User: The target is a YbgA family protein from an Erysipelotrichaceae bacterium, and the binder is a nanobody. How does the starting design sit on it?

Target: MAIKEEALILSLEKKWAELKYEILEKDPAIYQKIRTLLKDKAHPDEDKFNTLILEALSQEDQAGRQLNALHHVWGYFKNIATQEEKAEFEHKLHLWDLHQIKLIELKQVLYTLALKYKVDYLLNSSYFKNQI

Starting design: QVQLQESGGGLVQAGGSLRLSCAASGTTFNILATGWYRQAPGKEREFVATIAFNGKINYADSVKGRFTISRDNAKNTVYLQMNSLKPEDTAVYYCAVLRLLGGSIVSRRRYWGQGTQVTVSS

Co-folded model of the target and the binder:
């Protein structure tokens, strides 16, 4: 395998690890397409990867997709969070559903949990970094 | 930077038509999507229509079938054809672009025009 192809595979996988929850929030179908694309480690396709990322990021927000991503990220804490932390997340989720708080406030609850429980995968995720 | 100029607003009777234009100038590369949003007095700004870099189009349910978004890439201009206008379409209409910031495939920012008034009388 050429050095360029090996470096490209690793680069795409690193980018994907950082992007996957943001992409899931934008478009679950594109999320699955990227997962399938990266299964072929011998034939990395950077152009298709980048095009799929841009297609997902161009989409308008959809509350159902946002909720789905929130629950996936909450999954990291479901079995380790205290009762008080569970209650805080559920309370903020309810307020968000009623349009009384913005999504960023709910994501801040999750980010605080990632810091407390030292979940580096989430701390490095673009899910918490980009605001529109 | 990118600059957006809306035009084509005005006063029209219910059932009438208007065509809005949004001309982009300045730094116009790396635009992921261009769209139209509107804000009626006392209400929050709401989504109307978008056209993405790959040609995918989305409409708010309230305008589907009546409004058509289109793009002329040679002129860096996006259009909103508004037919069968209703008094509830009265609002300031804003053009916006979602643009990638340099050096990143994830960092992006929305830029807004000044808006154009559309008034639909009964």
């Amino acid at each position: 395998m050429a050095i360029k192809e090996e470096a490209l595979i690793l680069s795409l996988e690193k980018k994907w690890a950082e992007l996957k929850y943001e992409i899931l929030e934008k478009d679950p179908a594109i999320y699955q397409k990227i997962r399938t694309l990266l299964k072929d480690k011998a034939h990395p396709d950077e152009d298709k990867f980048n095009t799929l990322i841009l297609e997902a990021l161009s989409q308008e927000d959809q509350a159902g997709r946002q909720l789905n991503a929130l629950h996936h990220v909450w999954g990291y804490f479901k079995n380790i969070a205290t009762q008080e932390e569970k209650a805080e997340f559920e309370h903020k989720l309810h307020l968000w559903d009623l349009h009384q708080i913005k999504l960023i406030e709910l994501k801040q609850v999750l980010y605080t949990l990632a810091l407390k429980y030292k979940v580096d995968y989430l701390l490095n995720s673009s899910y918490f970094k980009n605001q529109i | 930077q990118v600059q957006l100029q809306e035009s084509g607003g005005g006063l029209v009777q219910a059932g009438g038509s208007l065509r809005l234009s949004c001309a982009a100038s300045g730094t116009t590369f790396n635009i992921l999507a261009t769209g139209w949003y509107r804000q009626a007095p006392g209400k929050e700004r709401e989504f109307v229509a978008t056209i993405a870099f790959n040609g995918k189009i989305n409409y708010a349910d309230s305008v589907k079938g009546r409004f058509t978004i289109s793009r002329d890439n040679a002129k860096n201009t996006v259009y909103l054809q508004m037919n069968s206008l209703k008094p509830e379409d009265t609002a300031v209409y804003y053009c916006a672009v979602l643009r990638l910031l340099g050096g990143s495939i994830v960092s992006r920012r929305r830029y807004w025009g000044q808006g154009t008034q559309v008034t639909v009388s009964s």

Advisor: The binder's Leu32 in CDR1, Phe53 in CDR2 and Leu100 in CDR3 gather around Leu54 on a target helix. Further along CDR3, Ile105 meets target Ile53, Val106 meets target Leu19, and Arg108 forms a salt bridge with target Glu22. Glu60, in a target loop, is surrounded by the binder's Tyr37, Phe47, Thr50 and Arg110. Numbering is sequential along each chain, not by an antibody scheme. All structures and binding outcomes here are computed, and none has been measured.

User: Is the variant with Leu98→Val, Ile105→Val and Arg110→Glu predicted to bind worse than the start?

Advisor: Yes, far worse. These CDR3 swaps shorten two hydrophobic side chains and reverse the charge facing target Glu60, and no reliable binding arrangement emerges. Repulsion between the glutamates is a plausible cause, though the three effects cannot be separated.

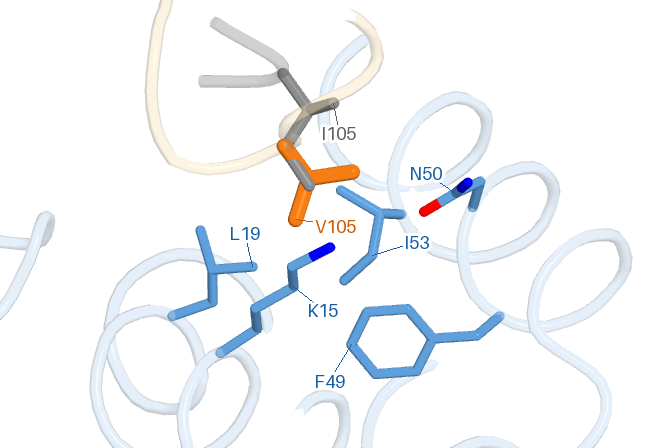
Ile105→Val is shown with target Leu19, Phe49 and Ile53, with the old side chain gray, the new one orange and target residues blue. Here and below, any dashes link polar atoms that lie close in one sampled model; the text goes by what most predictions agree on, which may be fewer bonds.

User: Rate Arg110→Asn alone: helps, hurts, or neutral?

Advisor: It hurts predicted binding badly. Arg110 pairs with target Glu60 and rests against target Ile132, whereas the asparagine variant cannot be placed with confidence. A short, neutral amide probably lacks both the reach and the charge needed here.

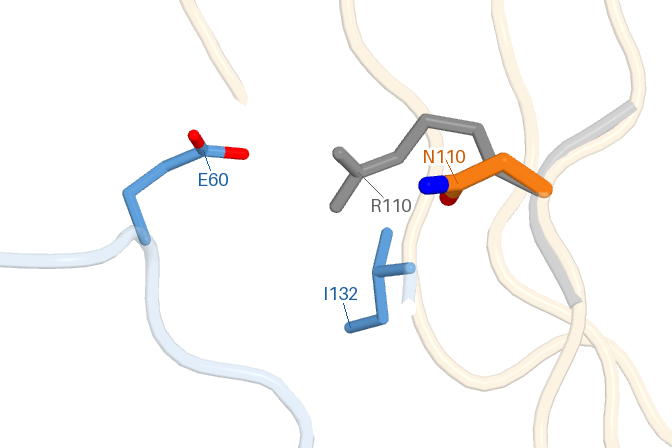
Arg110→Asn is laid onto the earlier pose beside target Glu60 and Ile132.

User: What's the predicted effect of Phe53→Thr with Asn54→Asp?

Advisor: Negative, strongly so. In CDR2, Phe53 lies against target Leu54 and Glu55, while Asn54 grazes that glutamate. The variant finds no dependable fit. Losing the ring and bringing an acid near another acid could both contribute.

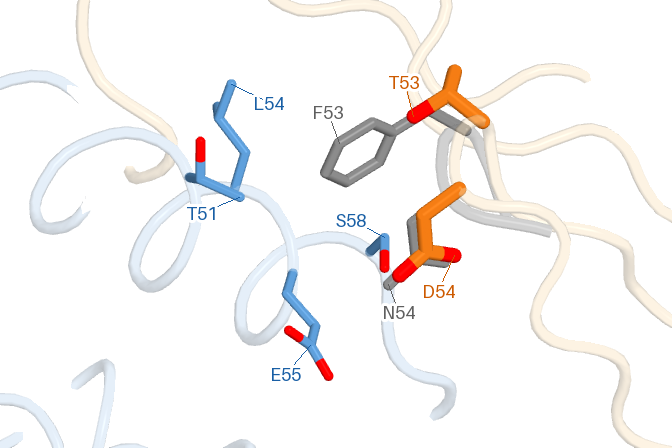
Phe53→Thr and Asn54→Asp are overlaid on the earlier pose near target Leu54 and Glu55.

User: Is the Leu32→Tyr and Thr50→Val variant expected to bind worse than the start?

Advisor: Yes, much worse. Leu32 normally touches target Leu54, and Thr50 touches target Glu60, but the variant's placement is uncertain. Tyrosine may crowd the helix, or valine may suit the acidic neighbor less well than threonine does.

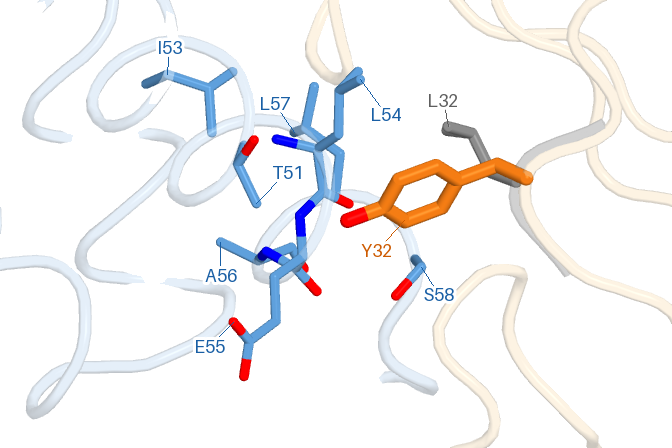
Leu32→Tyr is superimposed on the earlier pose near target Leu54, Leu57 and Ser58.

User: Does Val106→Phe help, hurt, or leave things unchanged?

Advisor: Predicted binding is about the same. The ring keeps valine's contact with target Leu19 and reaches target Ser126, but the backbone hydrogen bond to target Asn130 goes. Binder Ile105 gains target Leu19, while binder Thr50 and Leu100 lose their packing. Gains and losses seem to cancel, and the start remains the running best.

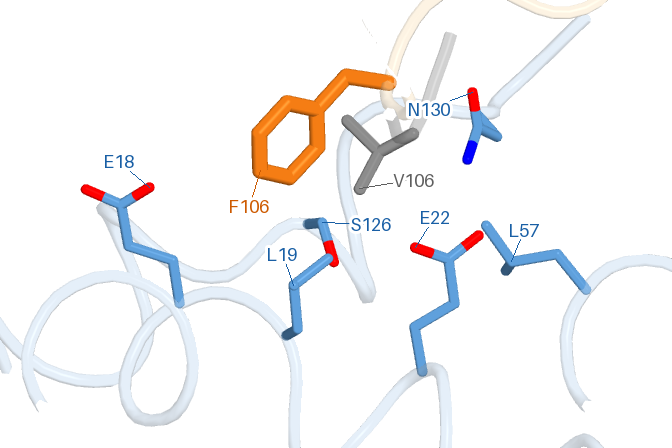
Val106→Phe is shown with target Leu19, Ser126 and Asn130.

User: What's the effect of Phe29→Asp with Ile105→Phe on modelled binding?

Advisor: Positive, and both swaps enter the running best. Where isoleucine packs only against target Ile53, Phe105 spans target Leu19, Asn50, Ile53 and Leu54, although binder Thr50, Leu100 and Val106 give up some packing. Position 29 in CDR1 has no steady contact either way. The ring filling a largely hydrophobic patch is the likelier explanation, but this step does not isolate it.

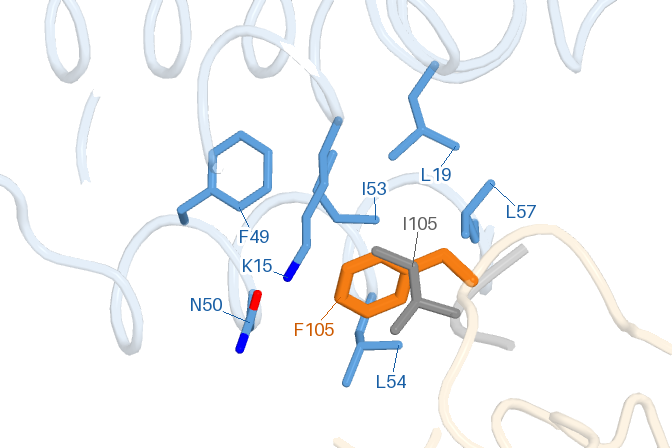
Ile105→Phe is shown among target Leu19, Asn50, Ile53 and Leu54.

User: Is the Thr28→Leu and Ala33→Val variant worse than the running best?

Advisor: No, it is predicted to bind better, and both CDR1 swaps carry forward. Before and after, position 28 has no lasting target contact and position 33 only brushes target Ser58. Binder Phe53 loses a contact with that serine. The contacts do not explain this gain.

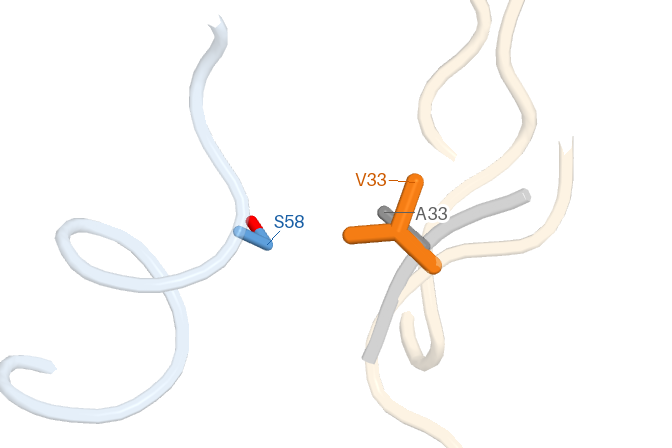
Ala33→Val is shown beside target Ser58.

User: Rate Leu32→Val: helps, hurts, or neutral?

Advisor: It helps predicted binding and joins the running best. Leucine leans on target Leu54, while valine settles against target Leu57 and Ser58, and binder Val106 picks up target Glu18. As the only swap, it earns the credit. A compact hydrophobic side chain may let CDR1 sit more snugly on the helix.

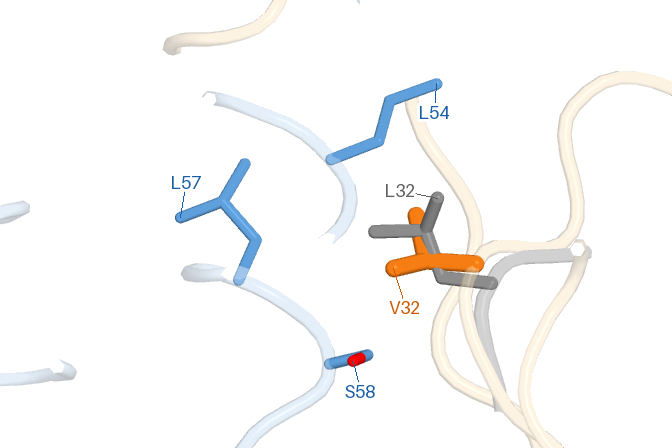
Leu32→Val is shown with target Leu54, Leu57 and Ser58.

User: What's the expected effect of Thr50→Asn with Arg108→Thr?

Advisor: Negative, by a wide margin. Thr50 now only skims target Glu60, but Arg108 pairs with target Glu22 and lies along target Leu57. The variant has no convincing bound position. Removing the positive charge is a reasonable suspect, though Asn50 may share the blame.

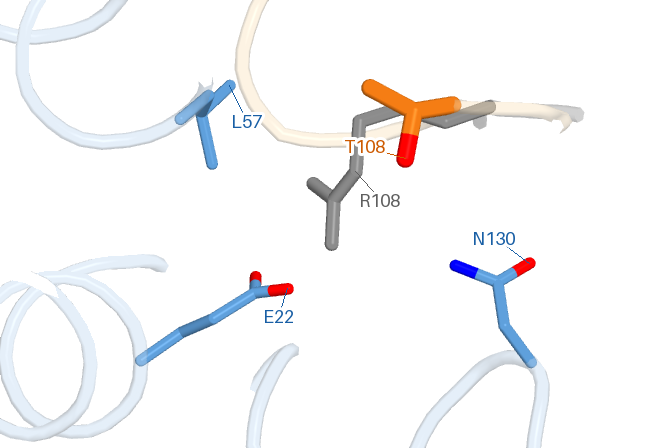
Arg108→Thr is laid onto the earlier pose near target Glu22, Leu57 and Asn130.

User: Is Phe53→Lys with Val106→Thr predicted to bind worse than the running best?

Advisor: Yes, far worse. Lys53 hardly reaches target Leu54, where the ring covers both it and Glu55. Thr106 keeps target Glu18 and trades target Ser126 for Leu19. The binder shifts, losing Val32's contacts with target Leu57 and Ser58 and Tyr37's hydrogen bond to target Glu60. A flexible, charged chain may be a poor substitute for the ring, though neither swap is tested alone.

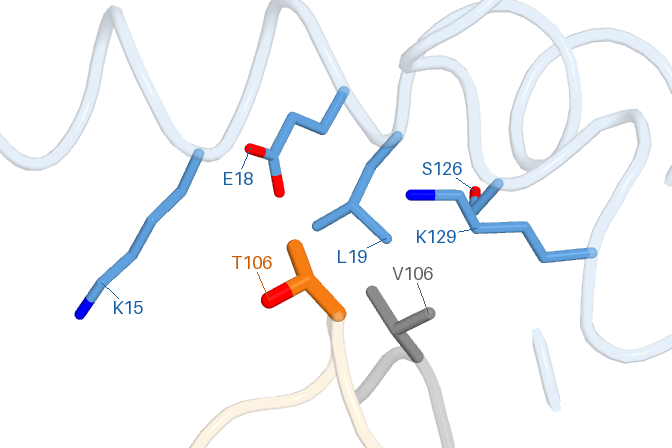
Val106→Thr is shown with target Glu18, Leu19 and Ser126.

User: Do Asn58→Arg, Gly102→Asn and Arg108→Lys together help, hurt, or change nothing?

Advisor: They help in the prediction, and all three enter the running best. In CDR2, Arg58 reaches target Gln59, where asparagine has no steady partner. In CDR3, Lys108 preserves the contacts with target Glu22 and Leu57, and position 102 still makes no regular contact. Framework Glu44 also gains a salt bridge to the target's Lys102. The added contacts may explain the gain, but no single swap can claim it.

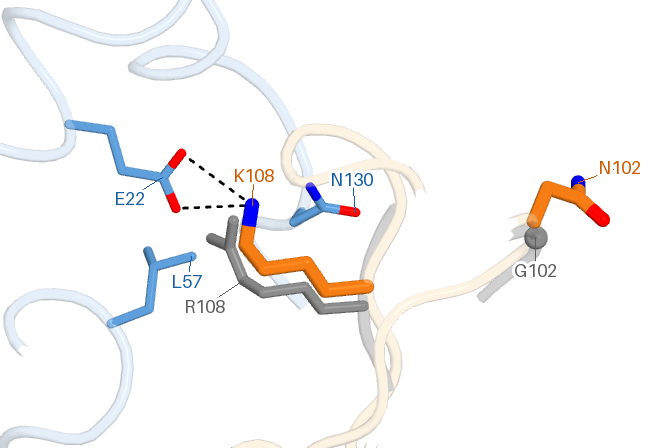
Arg108→Lys and Gly102→Asn are shown with target Glu22, Leu57 and Asn130.

User: What's the computed effect of Phe105→Leu with Val106→Ile?

Advisor: Neutral, so neither is kept. Leu105 holds target Asn50, Ile53 and Leu54, adding Phe49 but releasing Leu19 and Leu57. Ile106 trades target Ser126 for Leu19 and retains the backbone hydrogen bond to target Asn130. Binder Leu100 regains target Leu54, while binder Glu44 loses its salt bridge. The hydrophobic side chains appear to share out much the same surface.

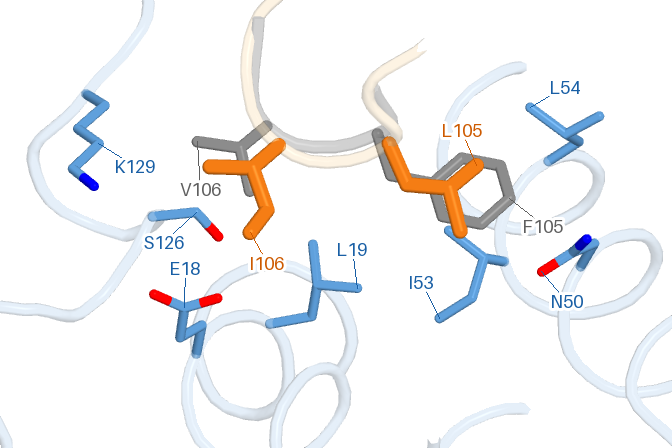
Phe105→Leu and Val106→Ile are shown with target Glu18, Leu19, Ile53 and Leu54.

User: Is the Leu98→Trp and Lys108→Ser variant expected to bind worse?

Advisor: Yes, much worse. Leu98 only grazes target Leu57, while Lys108 packs against it and pairs with target Glu22. No trustworthy complex emerges after the swaps. Serine cannot supply that salt bridge, and tryptophan may be too bulky for the base of CDR3.

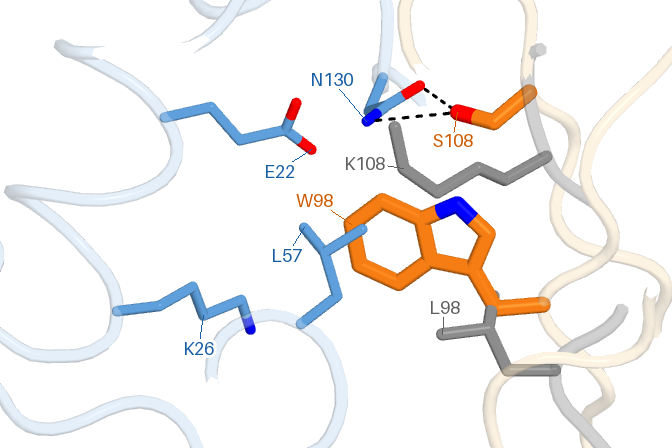
Leu98→Trp and Lys108→Ser are shown with target Glu22, Lys26 and Leu57.

User: Rate Ala52→Leu with Leu98→Ala: helps, hurts, or neutral?

Advisor: The pair hurts predicted binding severely. Ala52 in CDR2 lightly touches target Ser58, as Leu98 does target Leu57, yet the variant has no settled placement. Such slight contacts do not account for the loss. These residues may instead support the binder's own loops.

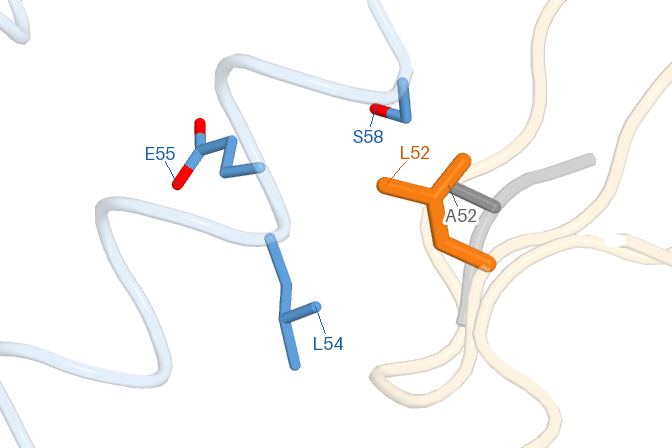
Ala52→Leu is shown near target Leu54, Glu55 and Ser58.

User: What's the predicted effect of Arg58→Tyr?

Advisor: Negative, and sharply so. Tyrosine keeps the packing against target Gln59 and even adds a hydrogen bond to it, but the binder moves and its Val32 loses contact with target Leu54. Perhaps the rigid ring fits only by displacing the rest of the interface. An extra hydrogen bond does not guarantee a better design.

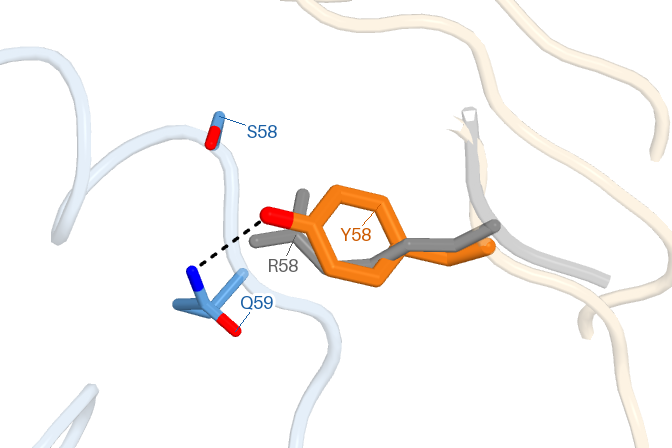
Arg58→Tyr is shown beside target Ser58 and Gln59.

User: Is the variant with Phe53→Trp, Phe105→Ser and Lys108→Asn worse than the running best?

Advisor: Yes, its predicted binding is far worse. The swaps enlarge the ring lying on target Thr51, Leu54 and Glu55, remove the ring between target Leu19 and Ile53, and neutralize the partner of target Glu22. The binder can no longer be placed reliably, and any of the three could be responsible.

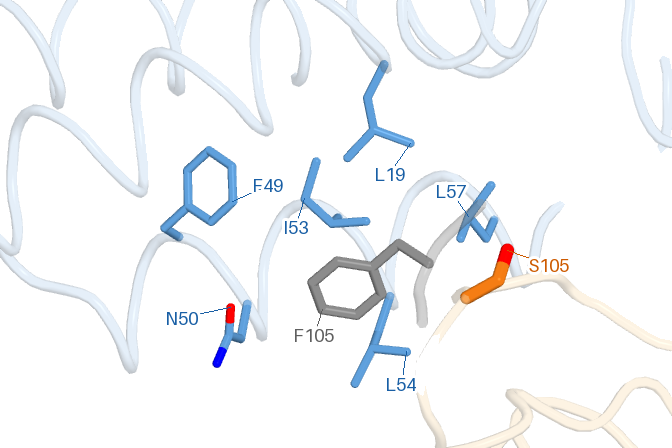
Phe105→Ser is overlaid on the earlier pose among target Leu19, Ile53, Leu54 and Leu57.

User: Does Phe53→Tyr with Leu98→Pro help, hurt, or make no difference?

Advisor: It hurts modelled binding greatly. Phe53 packs broadly on the target helix and Leu98 just reaches target Leu57, but the variant's contacts are too uncertain to read. Proline could distort the backbone leading into CDR3, and tyrosine's hydroxyl may also be unwelcome.

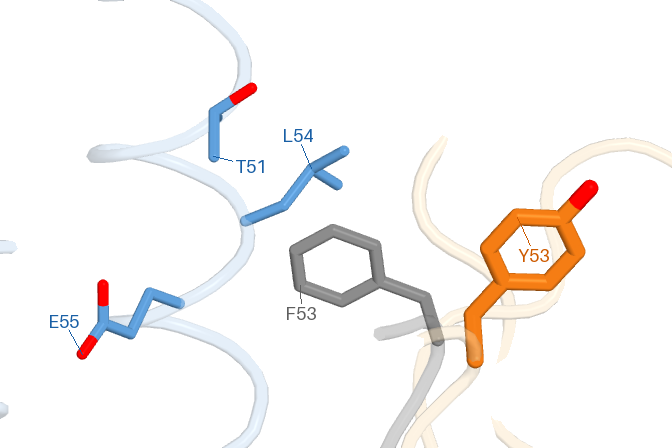
Phe53→Tyr is laid onto the earlier pose beside target Thr51, Leu54 and Glu55.

User: What's the expected effect of Phe53→Tyr with Phe105→Leu?

Advisor: Negative, though less drastic than the previous step. Tyr53 retains target Leu54 but loses Thr51 and Glu55, and Leu105 lets go of target Leu19 and Leu57. Binder Glu44 loses its salt bridge, Val106 leaves target Ser126, and Arg110 approaches the like-charged target Lys26. Leu105 is tolerated alongside Ile106, so either tyrosine is the problem or leucine needs that larger neighbor.

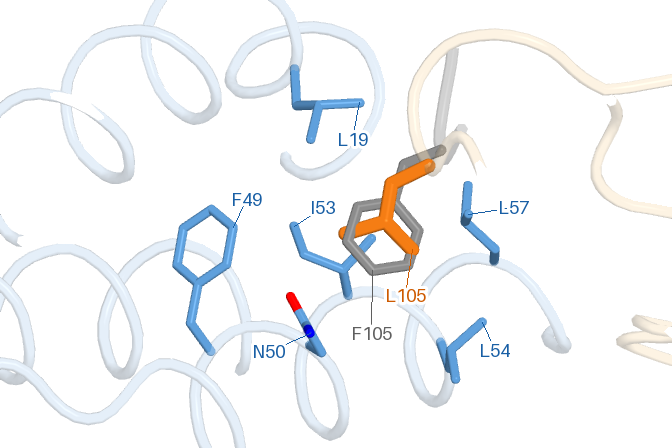
Phe105→Leu is shown with target Leu19, Asn50, Ile53, Leu54 and Leu57.

User: Which design comes out best overall?

Advisor: The one carrying Thr28→Leu, Phe29→Asp, Leu32→Val, Ala33→Val, Asn58→Arg, Gly102→Asn, Ile105→Phe and Arg108→Lys. It is predicted to bind far better than the start, with a confidently modelled interface.

Final design: QVQLQESGGGLVQAGGSLRLSCAASGTLDNIVVTGWYRQAPGKEREFVATIAFNGKIRYADSVKGRFTISRDNAKNTVYLQMNSLKPEDTAVYYCAVLRLLNGSFVSKRRYWGQGTQVTVSS

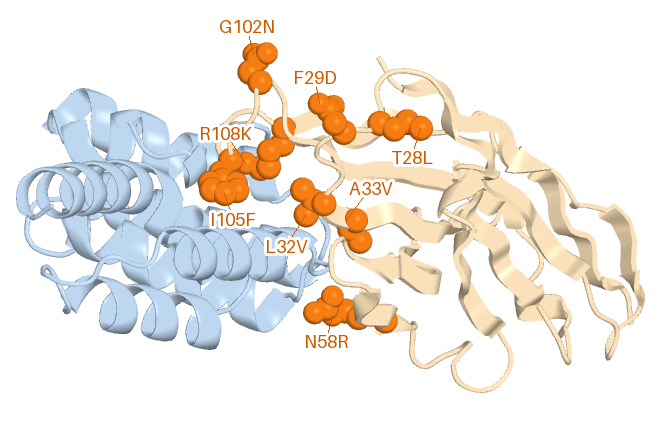
The whole final complex is shown with the target pale blue, the binder pale orange and the side chains that differ from the start as orange spheres.

User: What does this target want from a binder?

Advisor: The predictions favor hydrophobic coverage of the target helix around Ile53, Leu54 and Leu57. The binder supplies it with a compact valine at 32, neighboring Val33, and phenylalanines at 53 and 105, the latter also reaching target Leu19. Binder position 106 is more forgiving, accepting valine, phenylalanine or, alongside Leu105, isoleucine.

Around that core, they favor polar partners: a long, positive side chain at 108 for target Glu22, Arg58 against target Gln59, Glu44 opposite target Lys102, and Tyr37 hydrogen bonding to target Glu60, with Phe47 packed alongside. Arg110 is worth keeping too. It is not among the final design's main contacts, but replacing it alone is very costly in the starting design.

The clearest swaps to avoid are Arg110→Asn and Arg58→Tyr. Every variant that neutralizes binder position 108 or replaces Phe53 or Leu98 is also predicted to bind worse, although those warnings all rest on combined swaps.